Researcher: The target is the UPF0301 protein Mmol_0638 from Betaproteobacteria: MSLDNINLTGHFLIAMPNLADPYFAKSVTFICTHSEEGAMGIVINRPTDMNYETLFDKINIKLEDTAIANSPVLFGGPVQPERGFVLHEPCGDWDSSIIINDKTALTTSKDILEAVAVGTGPKKLLFSLGYAGWTPNQLEQEIVQNSWLSVQAKDTDTLNKILFETPHEAQFNVAMSLLGFDPAMLSDIAGHA

The starting design is a 63-residue minibinder: SEEDEEEELKEIQRMMYEVWVELWDGNEKVAIEIIERLLERLPKYFPPYYKSFKKLLEKLKKQ

Computed backbone of the complex, before any changes:
Amino acid sequence: MSLDNINLTGHFLIAMPNLADPYFAKSVTFICTHSEEGAMGIVINRPTDMNYETLFDKINIKLEDTAIANSPVLFGGPVQPERGFVLHEPCGDWDSSIIINDKTALTTSKDILEAVAVGTGPKKLLFSLGYAGWTPNQLEQEIVQNSWLSVQAKDTDTLNKILFETPHEAQFNVAMSLLGFDPAMLSDIAGHA
Amino acid sequence: SEEDEEEELKEIQRMMYEVWVELWDGNEKVAIEIIERLLERLPKYFPPYYKSFKKLLEKLKKQ
């Protein structure tokens, strides 16, 4: 069976305990694109202590939507860490978007942040600085080496709940539960090798 | 100490965020100054980010 034809777009990657890179330990990454050219994802459980109220205040934009004011800015990965990436639902019509599925998109243009601030943007969003990137064949090789478990939510409602309604500290355990694993089993698997 | 290390990690995270803020406003000179200080700290605490910020610094200085 060849992994060359797999497409993990819209899947979660769960870092295995034996992953050598400490930055990704216990991380959950949502794959936004996966093709022969490589992959791009957002680490969703790496919040900062900066929230959207502070984000918009520092760029002198009044945030009128108080429901999202306490949402944290995320570190989505080390590629282009100076740029903002907005994972959101619904897809909408933004200047620079990647459509992930029929409800979910990743937008990099400033227009979405400006719309969110005045209440005309998507109500469900994650703002990330940077992204996680894989060169061609790299993600496939890392999966063969058991660095990641991949899992897809059963439907878009479940995906939505994990992305936008699940506390970041719980996302690892919730993603593991999609596979039928108790989180404690992951530690046992590494210890019994 | 562990408390000093935790505060250093938070300070580095805030500096990375401030680079985004300054570039949003078009303040490339300020962003350059922040990046230069970041590059001294990133190898120990955020190794994957070092190459990305080094590349960004080089790009901004060539303008």

How does it sit?

Modeller: Its first helix lays Tyr17, Trp20 and Trp24 against a largely hydrophobic target surface that includes Leu55, Ile59, Leu113 and Leu129. Its third helix meets the target's loop from Gly77 to Glu82. All structures and binding changes here are computational predictions, not observations.

Researcher: Binder Gln13 rests on target Phe75, and binder Arg14 forms a salt bridge with target Asp49. True or false: Gln13Leu + Arg14Ser would cost some binding.

Modeller: True, predicted binding falls sharply, and no reliable bound arrangement emerges. Losing the charge pair may matter, but neither replacement can be blamed separately.

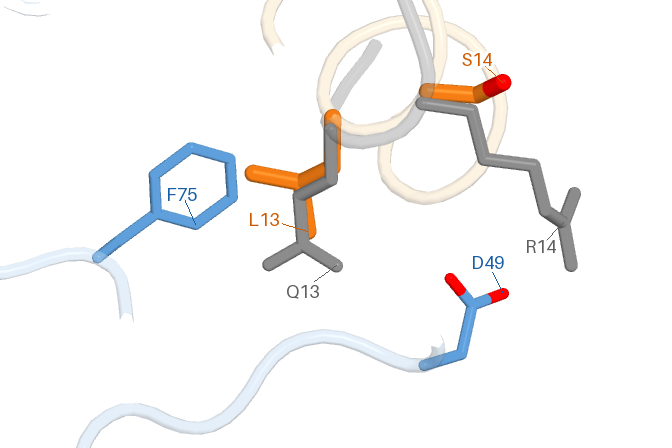
Gln13Leu + Arg14Ser near target Asp49 and Phe75, with old side chains gray, new ones orange and target residues blue. Here and below, any dashes link polar atoms that lie close in one sampled model; a bond that most other predictions lack is treated as absent in the text.

Researcher: Binder Pro48 lies against target Pro78. Does Pro48Met make the association less stable?

Modeller: Yes, modelled association becomes less stable. Methionine keeps that contact and adds none, so it may give up proline's rigidity for nothing.

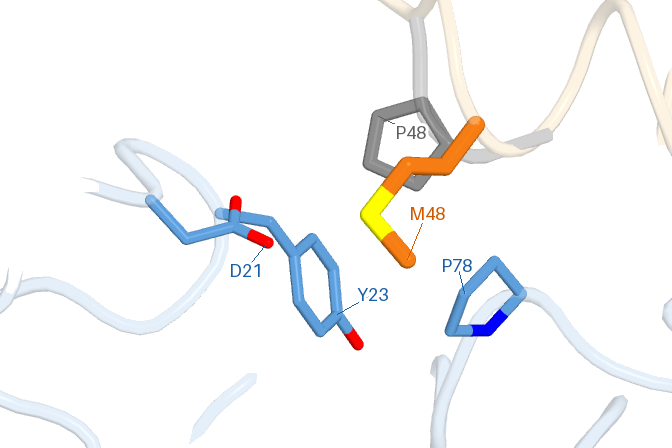
Pro48Met beside target Asp21, Tyr23 and Pro78.

Researcher: Binder Lys59 has no lasting contact with the target. Does Lys59Arg leave affinity intact?

Modeller: Yes, predicted affinity is about the same. Arginine forms a salt bridge with target Glu82, but water may compete too well for it to help. The parent sequence remains the starting design.

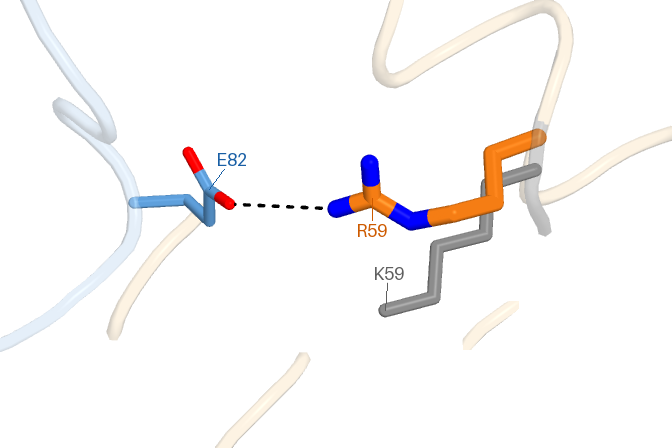
Lys59Arg with target Glu82.

Researcher: Binder Trp20 sits among target Leu55, Ile59, Glu82, Arg83, Leu113, Phe127 and Leu129. Does the Trp20Phe variant hold on as well?

Modeller: No, its predicted hold is far weaker, with no convincing placement. The smaller ring probably underfills this pocket.

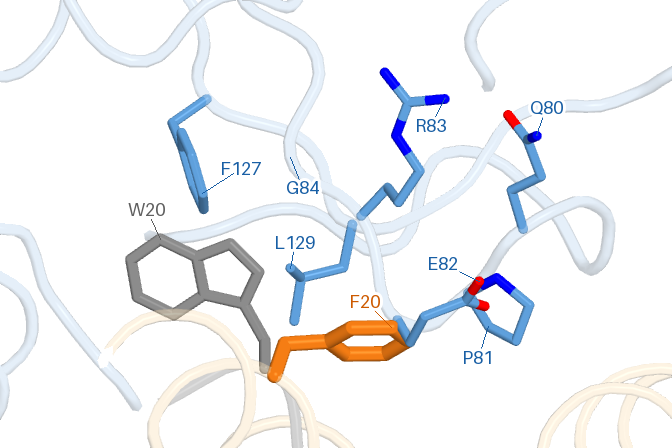
Trp20Phe laid onto the earlier pose, near target Glu82, Arg83, Phe127 and Leu129.

Researcher: Binder Trp24 covers target Ile59, Lys110 and Leu113. Is Trp24Met likely to harm binding?

Modeller: Yes, it is predicted to be very harmful, and the binder's position becomes uncertain. This parent sequence may depend on the ring's broad surface.

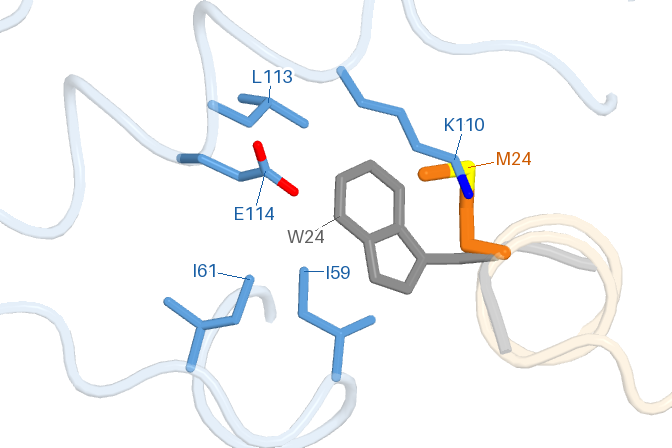
Trp24Met laid onto the earlier pose, near target Ile59, Lys110 and Leu113.

Researcher: Binder Gln13 and Phe53 touch target Phe75 and Pro81, respectively. True or false: Gln13Asn + Phe53Met would cost binding.

Modeller: True, much of the computed binding is lost, leaving no trustworthy pose. Asparagine is shorter and less suited to helices, while methionine lacks a ring to stack on proline. Either could be responsible.

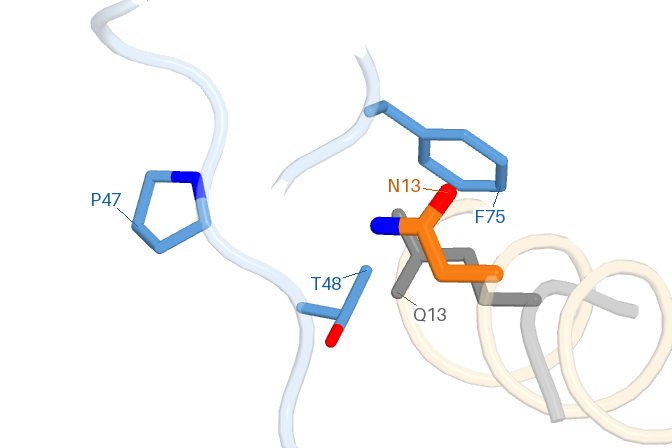
Gln13Asn near target Pro47, Thr48 and Phe75.

Researcher: Does Gln13Glu + Pro48Met, at the contacts with target Phe75 and Pro78, make the association less stable?

Modeller: No, predicted association becomes more stable, and this becomes the parent sequence. Both contacts remain. Glu13 adds a salt bridge with target Arg46, Met48 reaches target Asp21 and Phe24, and binder Tyr17 meets target Val73. Since Pro48Met alone did worse, glutamate makes the difference alongside it, plausibly by complementing the arginine's charge.

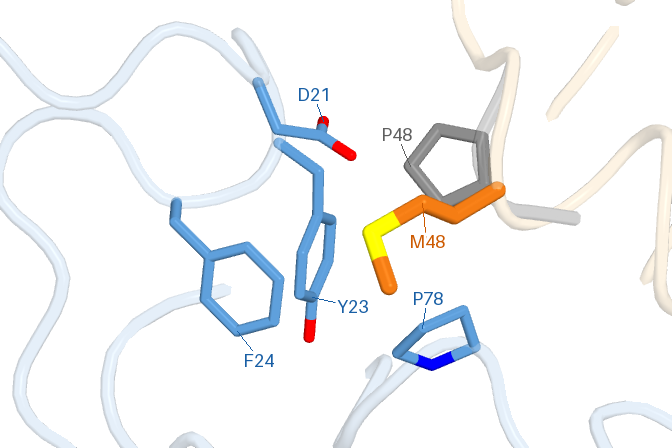
Pro48Met beside target Asp21, Tyr23, Phe24 and Pro78.

Researcher: In this parent sequence, binder Trp20 still occupies the pocket by target Phe127 and Leu129. Does Trp20Phe leave affinity intact here?

Modeller: No, predicted affinity drops steeply, again without a dependable pose. The pocket seems to need tryptophan's bulk in both backgrounds.

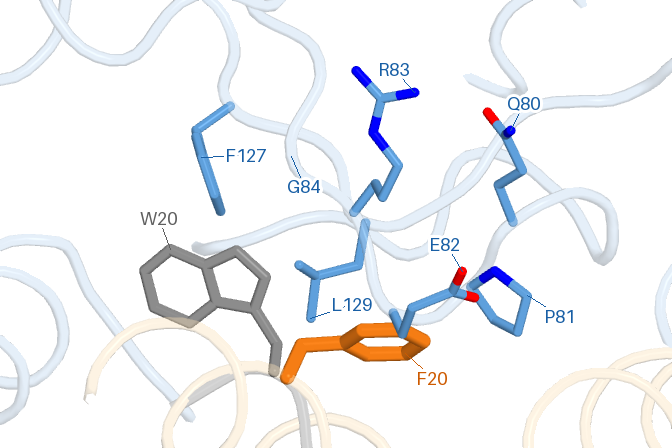
Trp20Phe laid onto the earlier pose, beside target Glu82, Arg83, Phe127 and Leu129.

Researcher: Binder Asp25 only grazes target Lys58 and Ile59. Does the Asp25Asn variant hold on as well?

Modeller: Yes, and in the model even better, so it becomes the parent sequence. Asn25 hydrogen-bonds to the backbone of target Lys58. Its amide can donate to a carbonyl, which charged aspartate cannot, and that probably explains the gain. Binder Tyr17 also trades target Val73 and Leu129 for Thr48 and a hydrogen bond with Asp49, while binder Met48 leaves target Asp21.

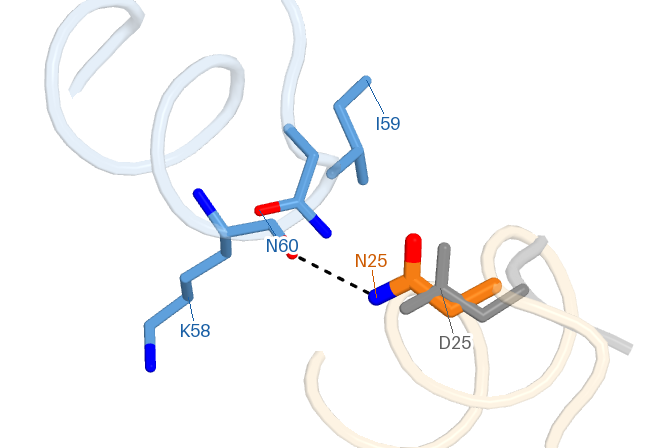
Asp25Asn beside target Lys58, Ile59 and Asn60.

Researcher: Binder Leu23 touches target Glu82, and binder Trp24 now spans target Ile59, Ile61, Lys110 and Leu113. Is Leu23His + Trp24Val likely to be harmful?

Modeller: Yes, the predicted harm is large. His23 stays against Glu82, but Val24 reaches only Ile59. Binder Phe46 gains target Tyr23, while binder Arg14 and Tyr17 both lose target Asp49. Valine may be too short, though histidine could share the blame.

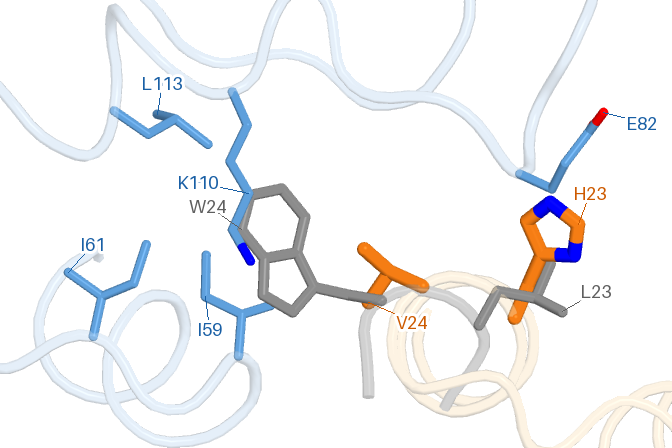
Leu23His + Trp24Val near target Ile59, Ile61, Glu82, Lys110 and Leu113.

Researcher: True or false: Trp24Met, on that same patch around target Ile59, would cost this parent sequence some binding.

Modeller: False; predicted binding is retained, though the replacement is not adopted. Methionine keeps target Ile59 and Lys110 but loses Ile61 and Leu113. It was very damaging in the starting design, so the intervening replacements may have made the ring less necessary.

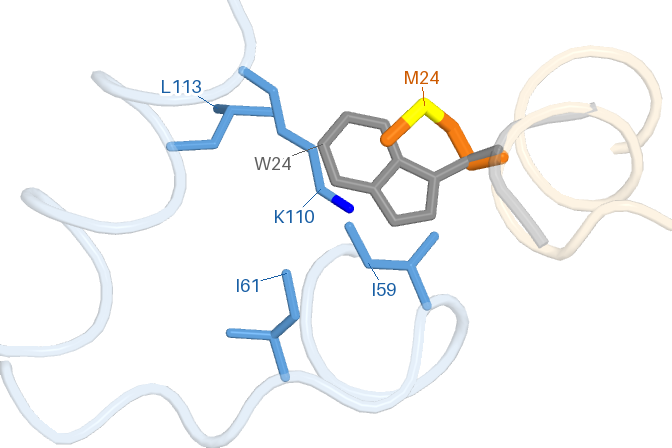
Trp24Met near target Ile59, Ile61, Lys110 and Leu113.

Researcher: Binder Glu13 now lies on target Phe75 without a steady salt bridge, and binder Phe53 on target Pro81. Does Glu13Pro + Phe53Leu make the association less stable?

Modeller: Yes, computed association becomes far less stable. Both contacts persist and Pro13 adds target Thr48, but binder Tyr17 shifts from target Thr48 and Asp49 to the backbone of Thr54 and Leu55. Proline may distort the helix, though leucine's share is unresolved.

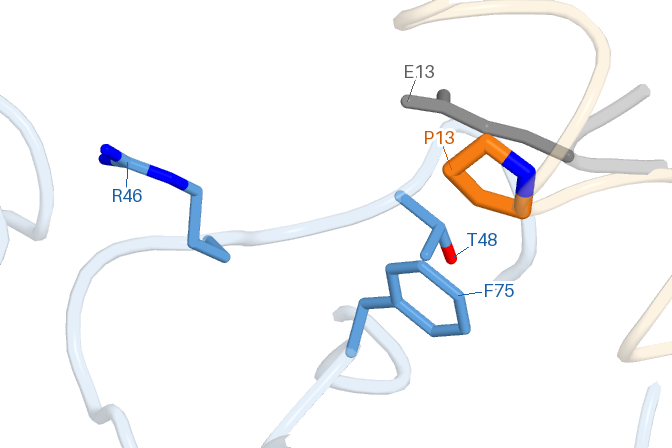
Glu13Pro near target Arg46, Thr48 and Phe75.

Researcher: Does Glu13Ile alone, at the contact with target Phe75, leave affinity intact?

Modeller: No, predicted affinity drops greatly. Isoleucine keeps Phe75 and adds target Thr48, so lost packing doesn't explain it. Negative charge near target Arg46 may matter even without a persistent salt bridge.

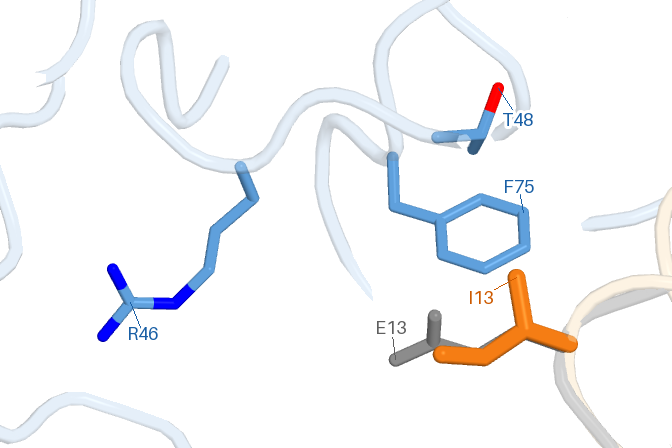
Glu13Ile near target Arg46, Thr48 and Phe75.

Researcher: Binder Val21 leans on target Lys58. Does the Val21Ile variant hold on as well?

Modeller: Yes, about as well in the prediction. Isoleucine also reaches target Met50, but apparently buries too little extra surface to matter. Valine stays.

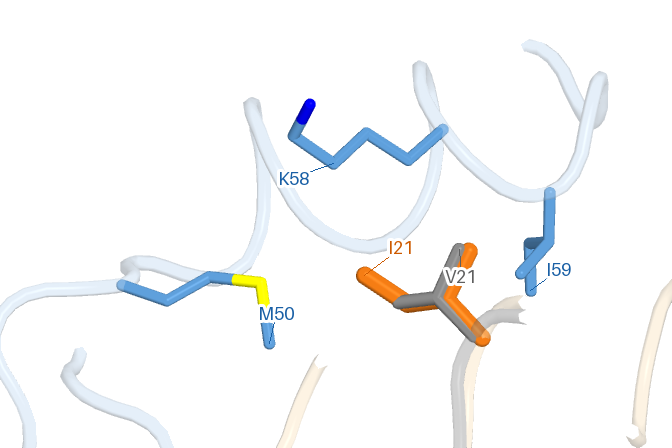
Val21Ile beside target Met50, Lys58 and Ile59.

Researcher: Binder Tyr17 contacts target Thr48 and Met50 and hydrogen-bonds to Asp49. Is Tyr17Leu likely to harm binding?

Modeller: No, it is predicted to be neutral. Leucine keeps Thr48 and Met50 and adds target Phe75 and Leu129. That packing may offset losing the hydrogen bond, binder Arg14's salt bridge and binder Trp20's contact with target Glu82. The parent sequence keeps tyrosine.

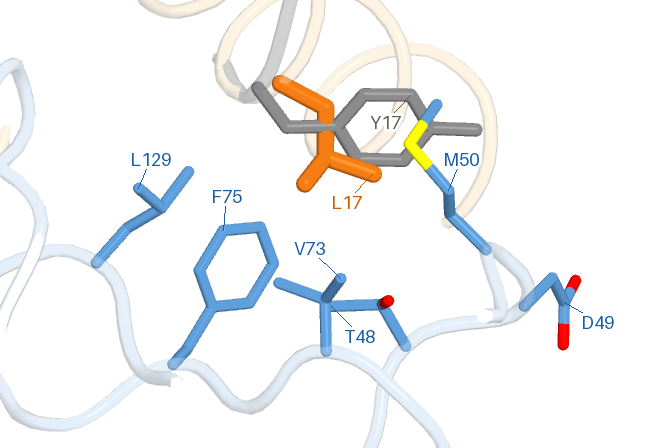
Tyr17Leu among target Thr48, Asp49, Met50, Phe75 and Leu129.

Researcher: Binder Glu13 rests on target Phe75, and binder Phe46 just brushes target Arg46. True or false: Glu13Gln + Phe46Val would cost binding.

Modeller: True, the predicted loss is large. Gln13 keeps Phe75, Val46 skims target Tyr23, and binder Tyr17 loses target Thr48 and Asp49. Removing the charge fits the earlier pattern, but valine may contribute too.

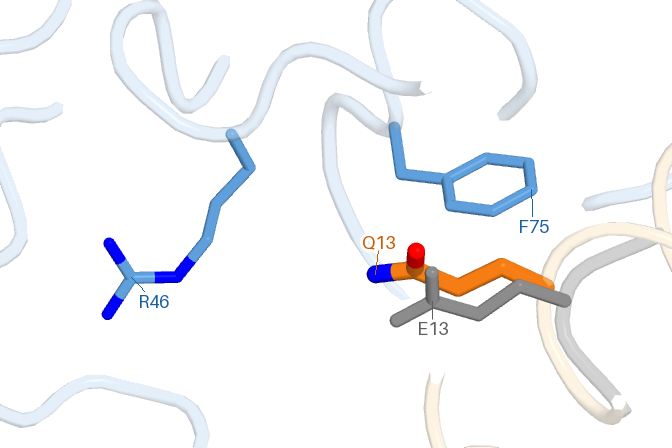
Glu13Gln near target Arg46 and Phe75.

Researcher: Which design comes out best?

Modeller: The one carrying Gln13Glu + Asp25Asn + Pro48Met, with a confidently modelled interface and far better predicted binding than the start: SEEDEEEELKEIERMMYEVWVELWNGNEKVAIEIIERLLERLPKYFPMYYKSFKKLLEKLKKQ

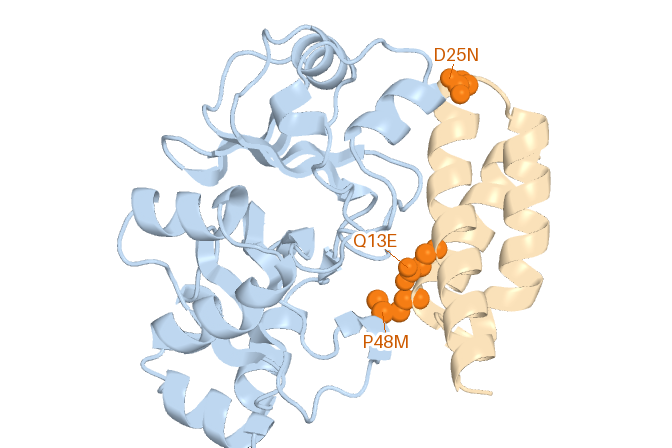
The final complex, with the target pale blue, the binder pale orange and the side chains that differ from the start as orange spheres.

Researcher: What does this target want from a binder?

Modeller: The predictions favor tryptophan at binder position 20, filling the pocket by target Phe127 and Leu129. They favor glutamate at 13, near target Arg46, and asparagine at 25, donating to the backbone of target Lys58. Position 24 suits a large hydrophobic side chain over target Ile59: tryptophan, or methionine in the improved background. Position 17 accepts tyrosine or leucine, and 21 valine or isoleucine.

On the third helix, the best design sets Tyr49, Ser52, Phe53 and Leu56 along the target's loop around Pro78 and Pro81, though none was varied alone. Met48 reaches target Phe24 there, but was unfavorable without Glu13.

The predictions argue against shrinking Trp20 or putting isoleucine at 13. Proline at 13 and valine at 24 are also suspect, though seen only in paired replacements. Extra contacts alone, as with Arg59 or Ile21, need not improve predicted binding.